# Reshaping a minibinder against a HEPN domain protein

A tryptophan sat on the helical face of the target, a HEPN domain-containing protein from Umezawaea, with small nonpolar residues and several arginines around it. The binder was a 79-residue miniprotein. All structures and binding effects described here came from computational prediction, not from experiments.

Target sequence: MNDRNVLDRLAHVERMLSDARTLDGVRVRCGAWLLRTTLERAVVALCAARCGPNGSMHAMLLSLPRYLDDDVAEDTAQLWHALCRAAHHHDYEIAPTVDELRGWHCDTARLADALLAELPDLLPRPRVEAGSRRRG

Starting binder: MEISVKLTEREKEALKRMKPRVVRLGEARDDDAAVVSDDGSIFAMYLPATKEALLYLDAPDGTYLFRITKDGVRVRRID

Computed backbone of the complex, before any changes:
């Protein structure tokens, strides 16, 4: 439920993408399935932390504009639907391409980061507008 | 090399609830060796080149990868 778990999942998919010479349609669907579960965990974490309506993923996605910019909420729902279609076997659909999986990987990283950034901290901390920065 | 570990009772119970979809022969050759469970929590596939089955389980506490070969089952958490 934290940034580490999301990063580890994204690294696993990145490792699959790095072996693209052997990446077939089944492994691309597996990658899409992993991205879908990653995005879902981020959505569930945000909704649970904000006391939003619990229930289906559809209900939680509909609630996202309460916590996020409308564009981010819409992008999240659209990505989730695309990943759901890509992860399932369907009689007439061809497997997604490696390039599509790469795009979804990038989008999942961006949107999961945006979702997790809205989780409340356990302790109050200054926002970026309050402090000066020194980084090692 | 992966570490072979004994499955927890929770992992054993999750495997018993898996209901792989029957793969229809000849309908999607690229996809004929993969299944998703009804609730979407399991993705399993067979890799003919290495003769291993891979099964991902999305459990409440983490995502687990099972590698199933003639030599046995190996499990690790990917997150």
């Amino acid at each position: 439920m934290n940034d580490r778990n999301v990063l580890d999942r994204l690294a696993h998919v990145e490792r699959m993408l790095s072996d693209a010479r052997t990446l077939d349609g089944v492994r691309v669907r597996c990658g899409a399935w992993l991205l879908r579960t990653t995005l879902e965990r981020a959505v569930v974490a945000l909704c649970a932390a904000r006391c939003g309506p619990n229930g289906s993923m559809h209900a939680m996605l509909l609630s996202l504009p309460r916590y996020l910019d409308d564009d981010v909420a819409e992008d999240t729902a659209q990505l989730w639907h695309a990943l759901c279609r890509a992860a399932h076997h369907h009689d007439y659909e061809i497997a997604p391409t490696v390039d599509e999986l790469r795009g979804w990987h990038c989008d999942t990283a961006r949107l999961a980061d945006a979702l997790l950034a809205e989780l409340p901290d356990l302790l109050p901390r200054p926002r970026v507008e309050a402090g000066s920065r020194r980084r090692g | 090399m992966e570490i072979s570990v004994k499955l927890t009772e929770r992992e054993k119970e999750a495997l018993k609830r898996m209901k792989p979809r029957v793969v229809r022969l000849g309908e999607a050759r690229d996809d004929d060796a993969a299944v998703v469970s009804d609730d979407g929590s399991i993705f399993a596939m067979y890799l003919p080149a290495t003769k291993e089955a891979l099964l991902y389980l999305d459990a409440p506490d983490g995502t687990y990868l099972f590698r199933i070969t003639k030599d046995g089952v190996r499990v690790r958490r990917i997150d």

The binder laid its strands across target C30, W33 and L34, while its acidic residues reached target R9 and R41. Each mutant was built on the best design so far, called the template, and compared with it.

## 1. I78→Y

Binder I78, in the C-terminal loop, rested against target H12. With tyrosine there, predicted affinity decreased sharply. The mutant had no reliable docked position, perhaps because the ring was too large for the space beside H12.

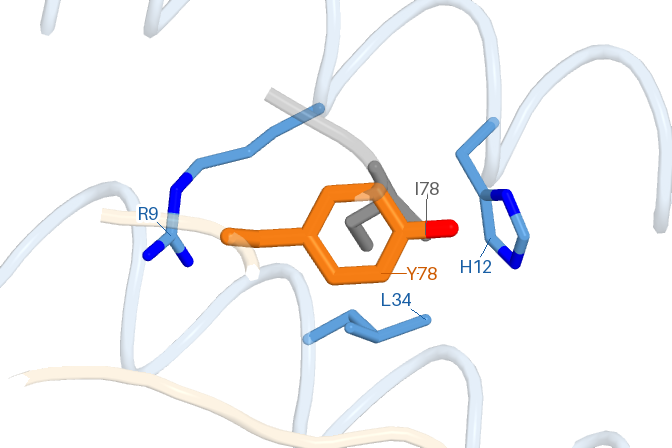
I78→Y overlaid on the template's pose near target R9, H12 and L34, with the old side chain gray, the new one orange and target residues blue. Only one of the repeated predictions is pictured each time, with dashes for its possible hydrogen bonds; the text follows the consensus of the predictions, so the two can differ.

## 2. T63→D

Binder T63, on strand 4, hydrogen-bonded to target R9. Aspartate brought a large decrease in predicted affinity, and no dependable complex emerged. An acid might seem to suit arginine, but binder D58 and D79 already paired with R9, and another charge may have been costly to bury.

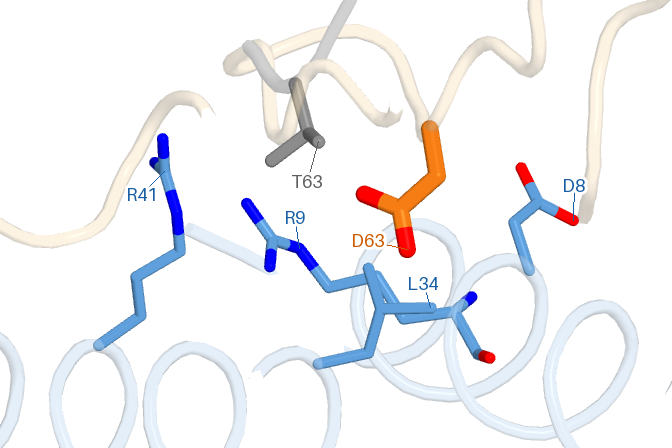
T63→D overlaid on the template's pose beside target D8, R9, L34 and R41.

## 3. D30→G

Binder loop residue D30 only grazed target V26. Predicted affinity increased with glycine, and this mutant became the template. G30 made no lasting contact, so the benefit may have come from a freer backbone or from removing a charge near nonpolar V26.

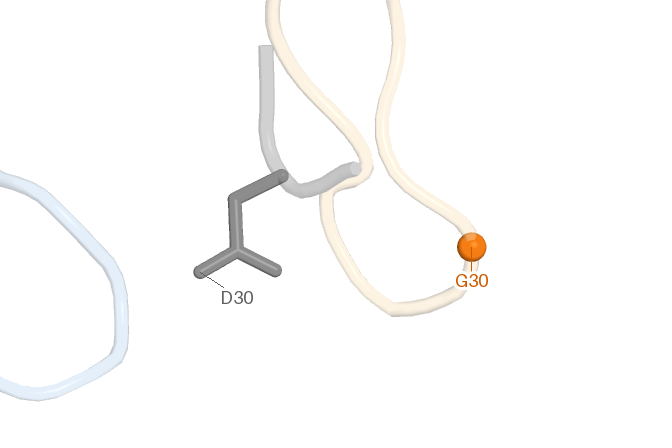
D30→G, with the old binder overlaid on the new pose and no target residue near enough to draw.

## 4. G40→F

The backbone of binder G40, in a loop, hydrogen-bonded to target W33 and R36. Phenylalanine decreased predicted affinity steeply and left the docking uncertain. Such a close backbone approach probably allowed no room for a ring.

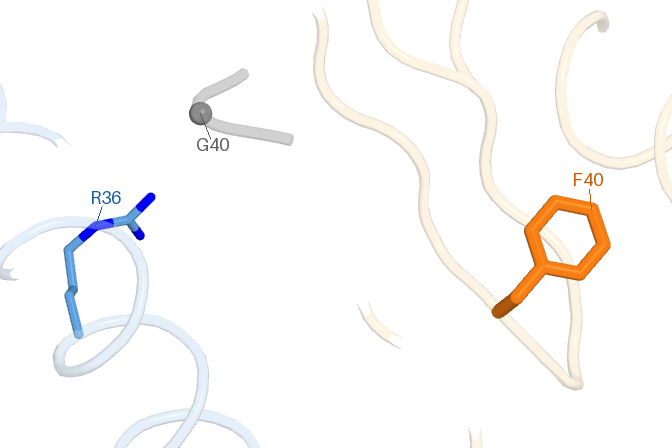
G40→F overlaid on the template's pose next to target R36.

## 5. Y56→F

Binder Y56, on strand 3, hydrogen-bonded to target H12 and packed against H12, C30, W33 and L34. Removing its hydroxyl caused a large decrease in predicted affinity. F56 kept C30, W33 and L34 but lost H12, and binder L47 came away from target R27. The hydroxyl likely anchored the ring at the polar edge of this patch.

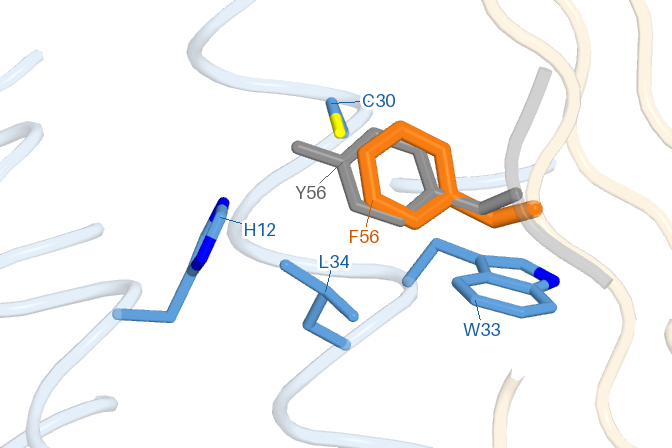
Y56→F among target H12, C30, W33 and L34.

## 6. T63→L

Leucine replaced binder T63, a hydrogen-bond partner of target R9. Predicted affinity increased, and the replacement was carried forward. L63 packed against target R9, W33 and L34, suggesting that added nonpolar contact outweighed the lost bond.

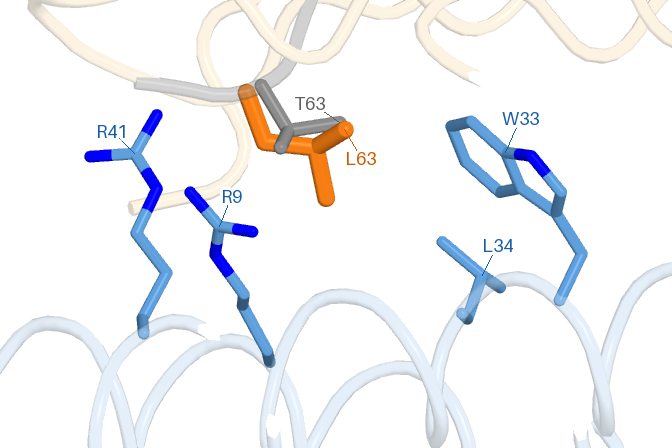
T63→L with target R9, W33, L34 and R41.

## 7. I42→S

Binder I42, on strand 2, only brushed target W33. Predicted affinity decreased greatly with serine, and the mutant could not be placed with confidence. So light a contact hardly explained this; isoleucine may have supported the binder's own fold.

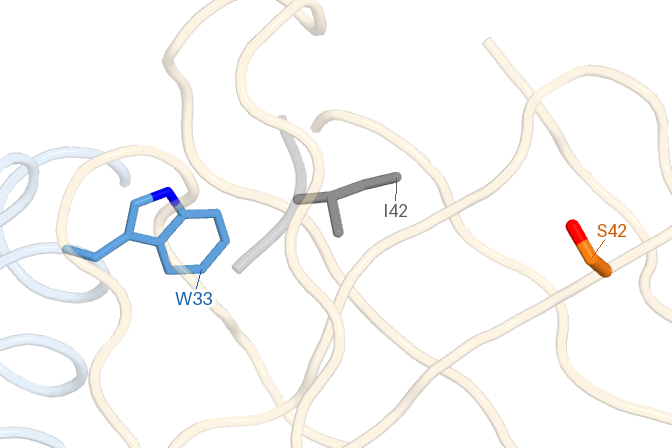
I42→S overlaid on the template's pose near target W33.

## 8. I42→A, F43→Y and Y56→M

Binder I42 grazed target W33, F43 lay against target R29, C30 and W33, and Y56 packed nearby while hydrogen-bonding to target H12. Together, the replacements produced a steep decrease in predicted affinity. A42 still grazed W33, and Y43 kept its packing while adding a hydrogen bond to the backbone of target V26. M56 preserved the packing but not the H12 bond. That loss and the smaller residue at 42 were both plausible causes.

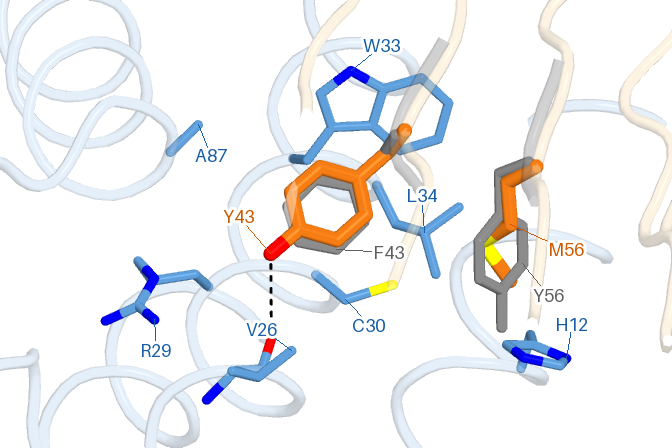
F43→Y and Y56→M with target H12, V26, R29, C30, W33 and L34.

## 9. R76→Q

Binder R76, on strand 5, sat close to the similarly charged target R15. Glutamine left predicted affinity essentially unchanged, and the template stood. Q76 had no persistent contact, so the repulsion it removed was probably mild.

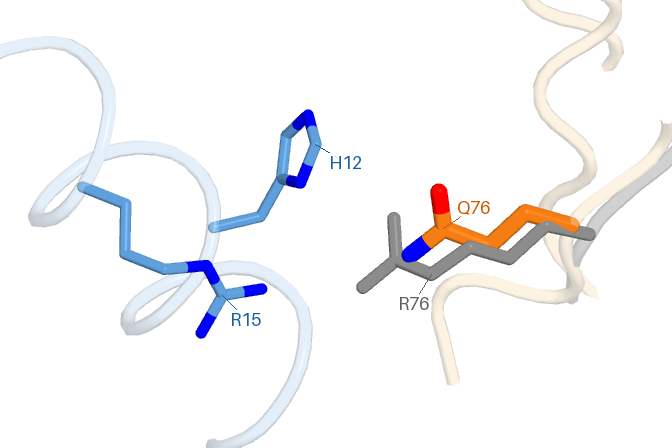
R76→Q near target H12 and R15.

## 10. L63→Y

Binder L63 nestled against target R9, W33 and L34. Changing it to tyrosine sharply decreased predicted affinity, with no trustworthy binding arrangement. A space that accepted threonine and leucine was probably too tight for an aromatic ring.

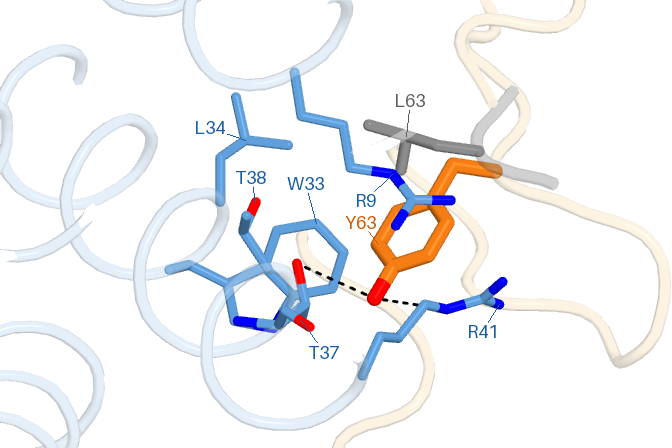
L63→Y among target R9, W33, L34, T37, T38 and R41.

## 11. I42→P

This mutant put proline at binder I42, on the fringe of target W33. A large decrease in predicted affinity followed, and the docking was unresolved. Proline lacks a backbone NH and may have distorted the strand carrying binder F43 and M45. As with serine, the likely problem lay within the binder.

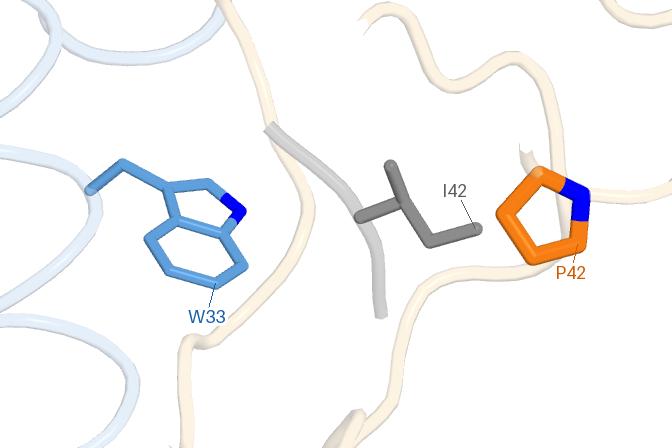
I42→P overlaid on the template's pose near target W33.

## 12. A34→P

Binder A34, on strand 1, lightly touched target V26 and R29. Predicted affinity held about level with proline, which was not retained. P34 packed against V26 and binder A33 reached target H89, but these peripheral contacts apparently added little.

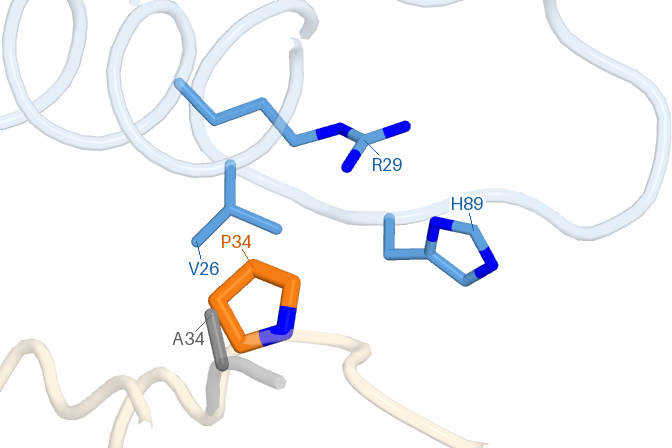
A34→P with target V26, R29 and H89.

## 13. R29→T, I42→S and D58→N

Binder R29, on helix 1, skimmed target D91, as I42 did target W33. Binder D58, on strand 3, formed salt bridges with target R9 and R41 and packed against W33 and T37. The combined replacements decreased predicted affinity severely.

The binder shifted: T29 had no steady contact, S42 still skimmed W33, and N58 scarcely reached either arginine. The backbone bonds from binder A59 and P60 to R41 vanished, and binder R76 moved away from target R15. Neutralizing D58 probably mattered, but I42→S had been damaging alone, so the cause could not be isolated.

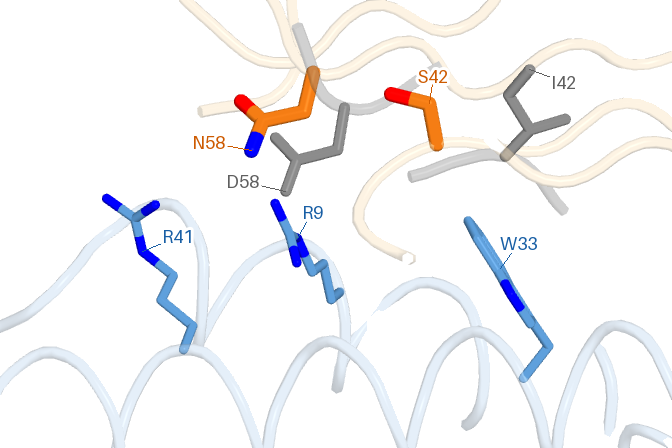
D58→N and I42→S with target R9, W33 and R41, the old binder overlaid on the new pose.

## 14. I42→V, Y56→F and I78→V

Binder I42 bordered target W33, while Y56 and I78 both packed against target H12, with Y56 also hydrogen-bonding to it. Predicted affinity decreased for this conservative set. V42 still brushed W33, V78 still met H12, and F56 kept the tyrosine's packing without its hydrogen bond. That bond was the likeliest cause, although the contacts did not explain why the loss was milder than for Y56→F alone on an earlier template.

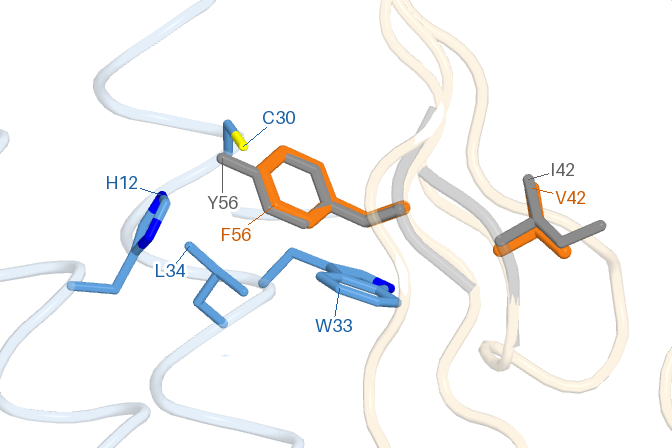
Y56→F and I42→V with target H12, C30, W33 and L34.

## 15. P48→L, L63→T and R76→S

Binder P48 lay in a loop with no regular target contact, L63 packed against target R9, W33 and L34, and R76 neighbored target R15. Predicted affinity increased, making this mutant the template.

T63 regained its hydrogen bond to R9, while L48 and S76 made no stable contacts. Binder R29 formed a salt bridge with target D91, and binder D32 settled against target V26, though near the like-charged target D24. Binder P60 lost its backbone bond to target R41. Since leucine had earlier beaten threonine at 63 and R76→Q had been neutral, the loop replacement may have contributed, but none was tested alone on this template.

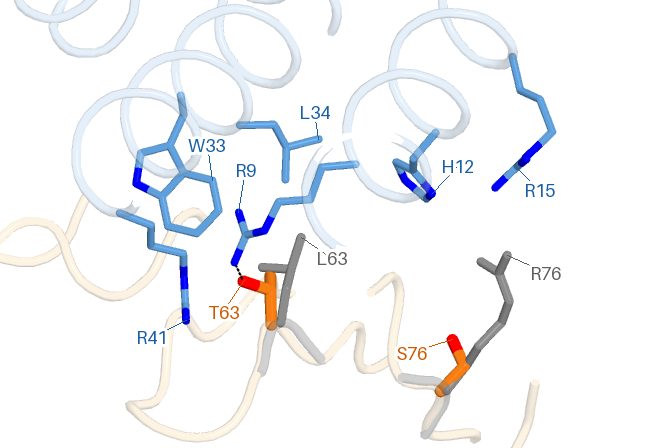
L63→T and R76→S with target R9, H12, R15, W33, L34 and R41.

## 16. G40→W

Tryptophan replaced binder G40, whose backbone bonded to target W33 and R36. Predicted affinity decreased drastically, and no credible pose was found. As with phenylalanine, the ring probably prevented the loop's close approach.

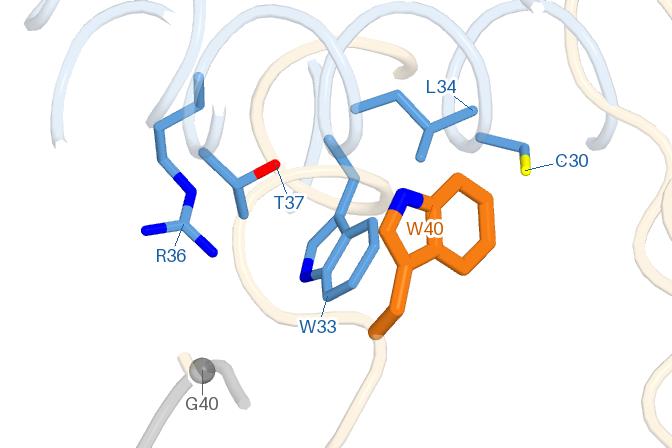
G40→W overlaid on the template's pose among target C30, W33, L34, R36 and T37.

## 17. S41→I

Binder loop residue S41 made glancing contact with target W33. Isoleucine gave a large decrease in predicted affinity. I41 still grazed W33, but the binder moved, separating its R29, D32 and V36 from target D91, V26 and H88, respectively. A branched side chain may have strained the turn next to G40.

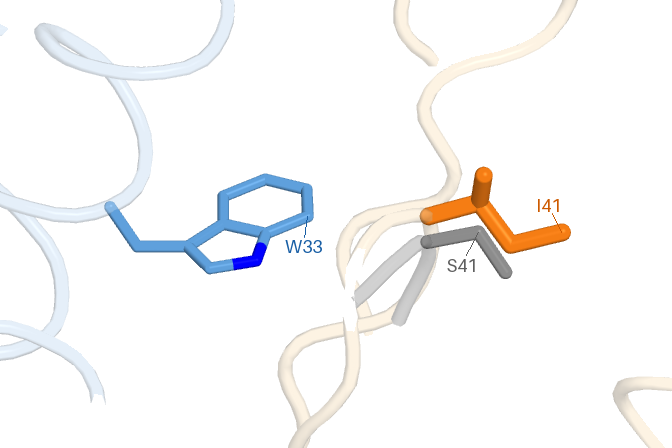
S41→I beside target W33.

## What the target wants from a binder

The best design was mutant 15, which differed from the start by D30→G, P48→L and R76→S. Its predicted affinity was far higher than the start's, and its interface was modelled with confidence.

Final binder: MEISVKLTEREKEALKRMKPRVVRLGEARGDDAAVVSDDGSIFAMYLLATKEALLYLDAPDGTYLFRITKDGVRVSRID

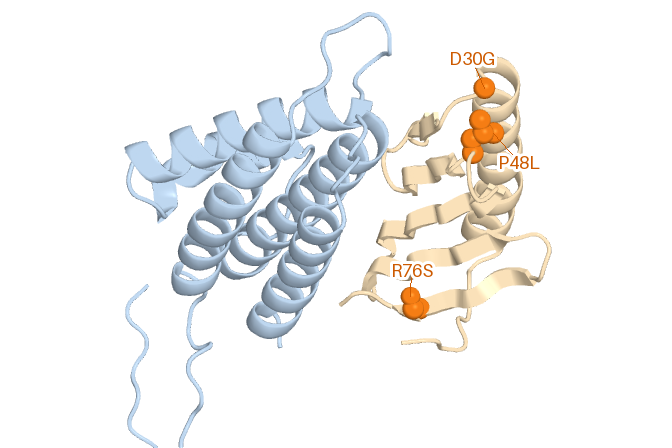
The final complex, with the target pale blue, the binder pale orange and side chains that differ from the start as orange spheres.

The predictions favored nonpolar cover for target V26, C30, W33 and L34, supplied by binder F43, M45 and Y56, with the Y56 hydroxyl bonded to target H12. They favored glycine at binder 40, allowing backbone bonds to target W33 and R36. Binder D58 and D79 met the charge of target R9, and D58 also paired with R41, although neither acid was tested alone. Binder 63 accepted a moderately sized, uncharged residue, threonine or leucine.

The predictions disfavored aromatic rings at binder 40, 63 and 78, an acid at 63, and isoleucine in place of S41. Every mutant that replaced binder I42 also lost predicted affinity, despite that residue's slight contact with the target. The lasting replacements all lay at positions with no steady target contact in the final model, so the favored approach was to preserve the central contacts and vary the residues around them.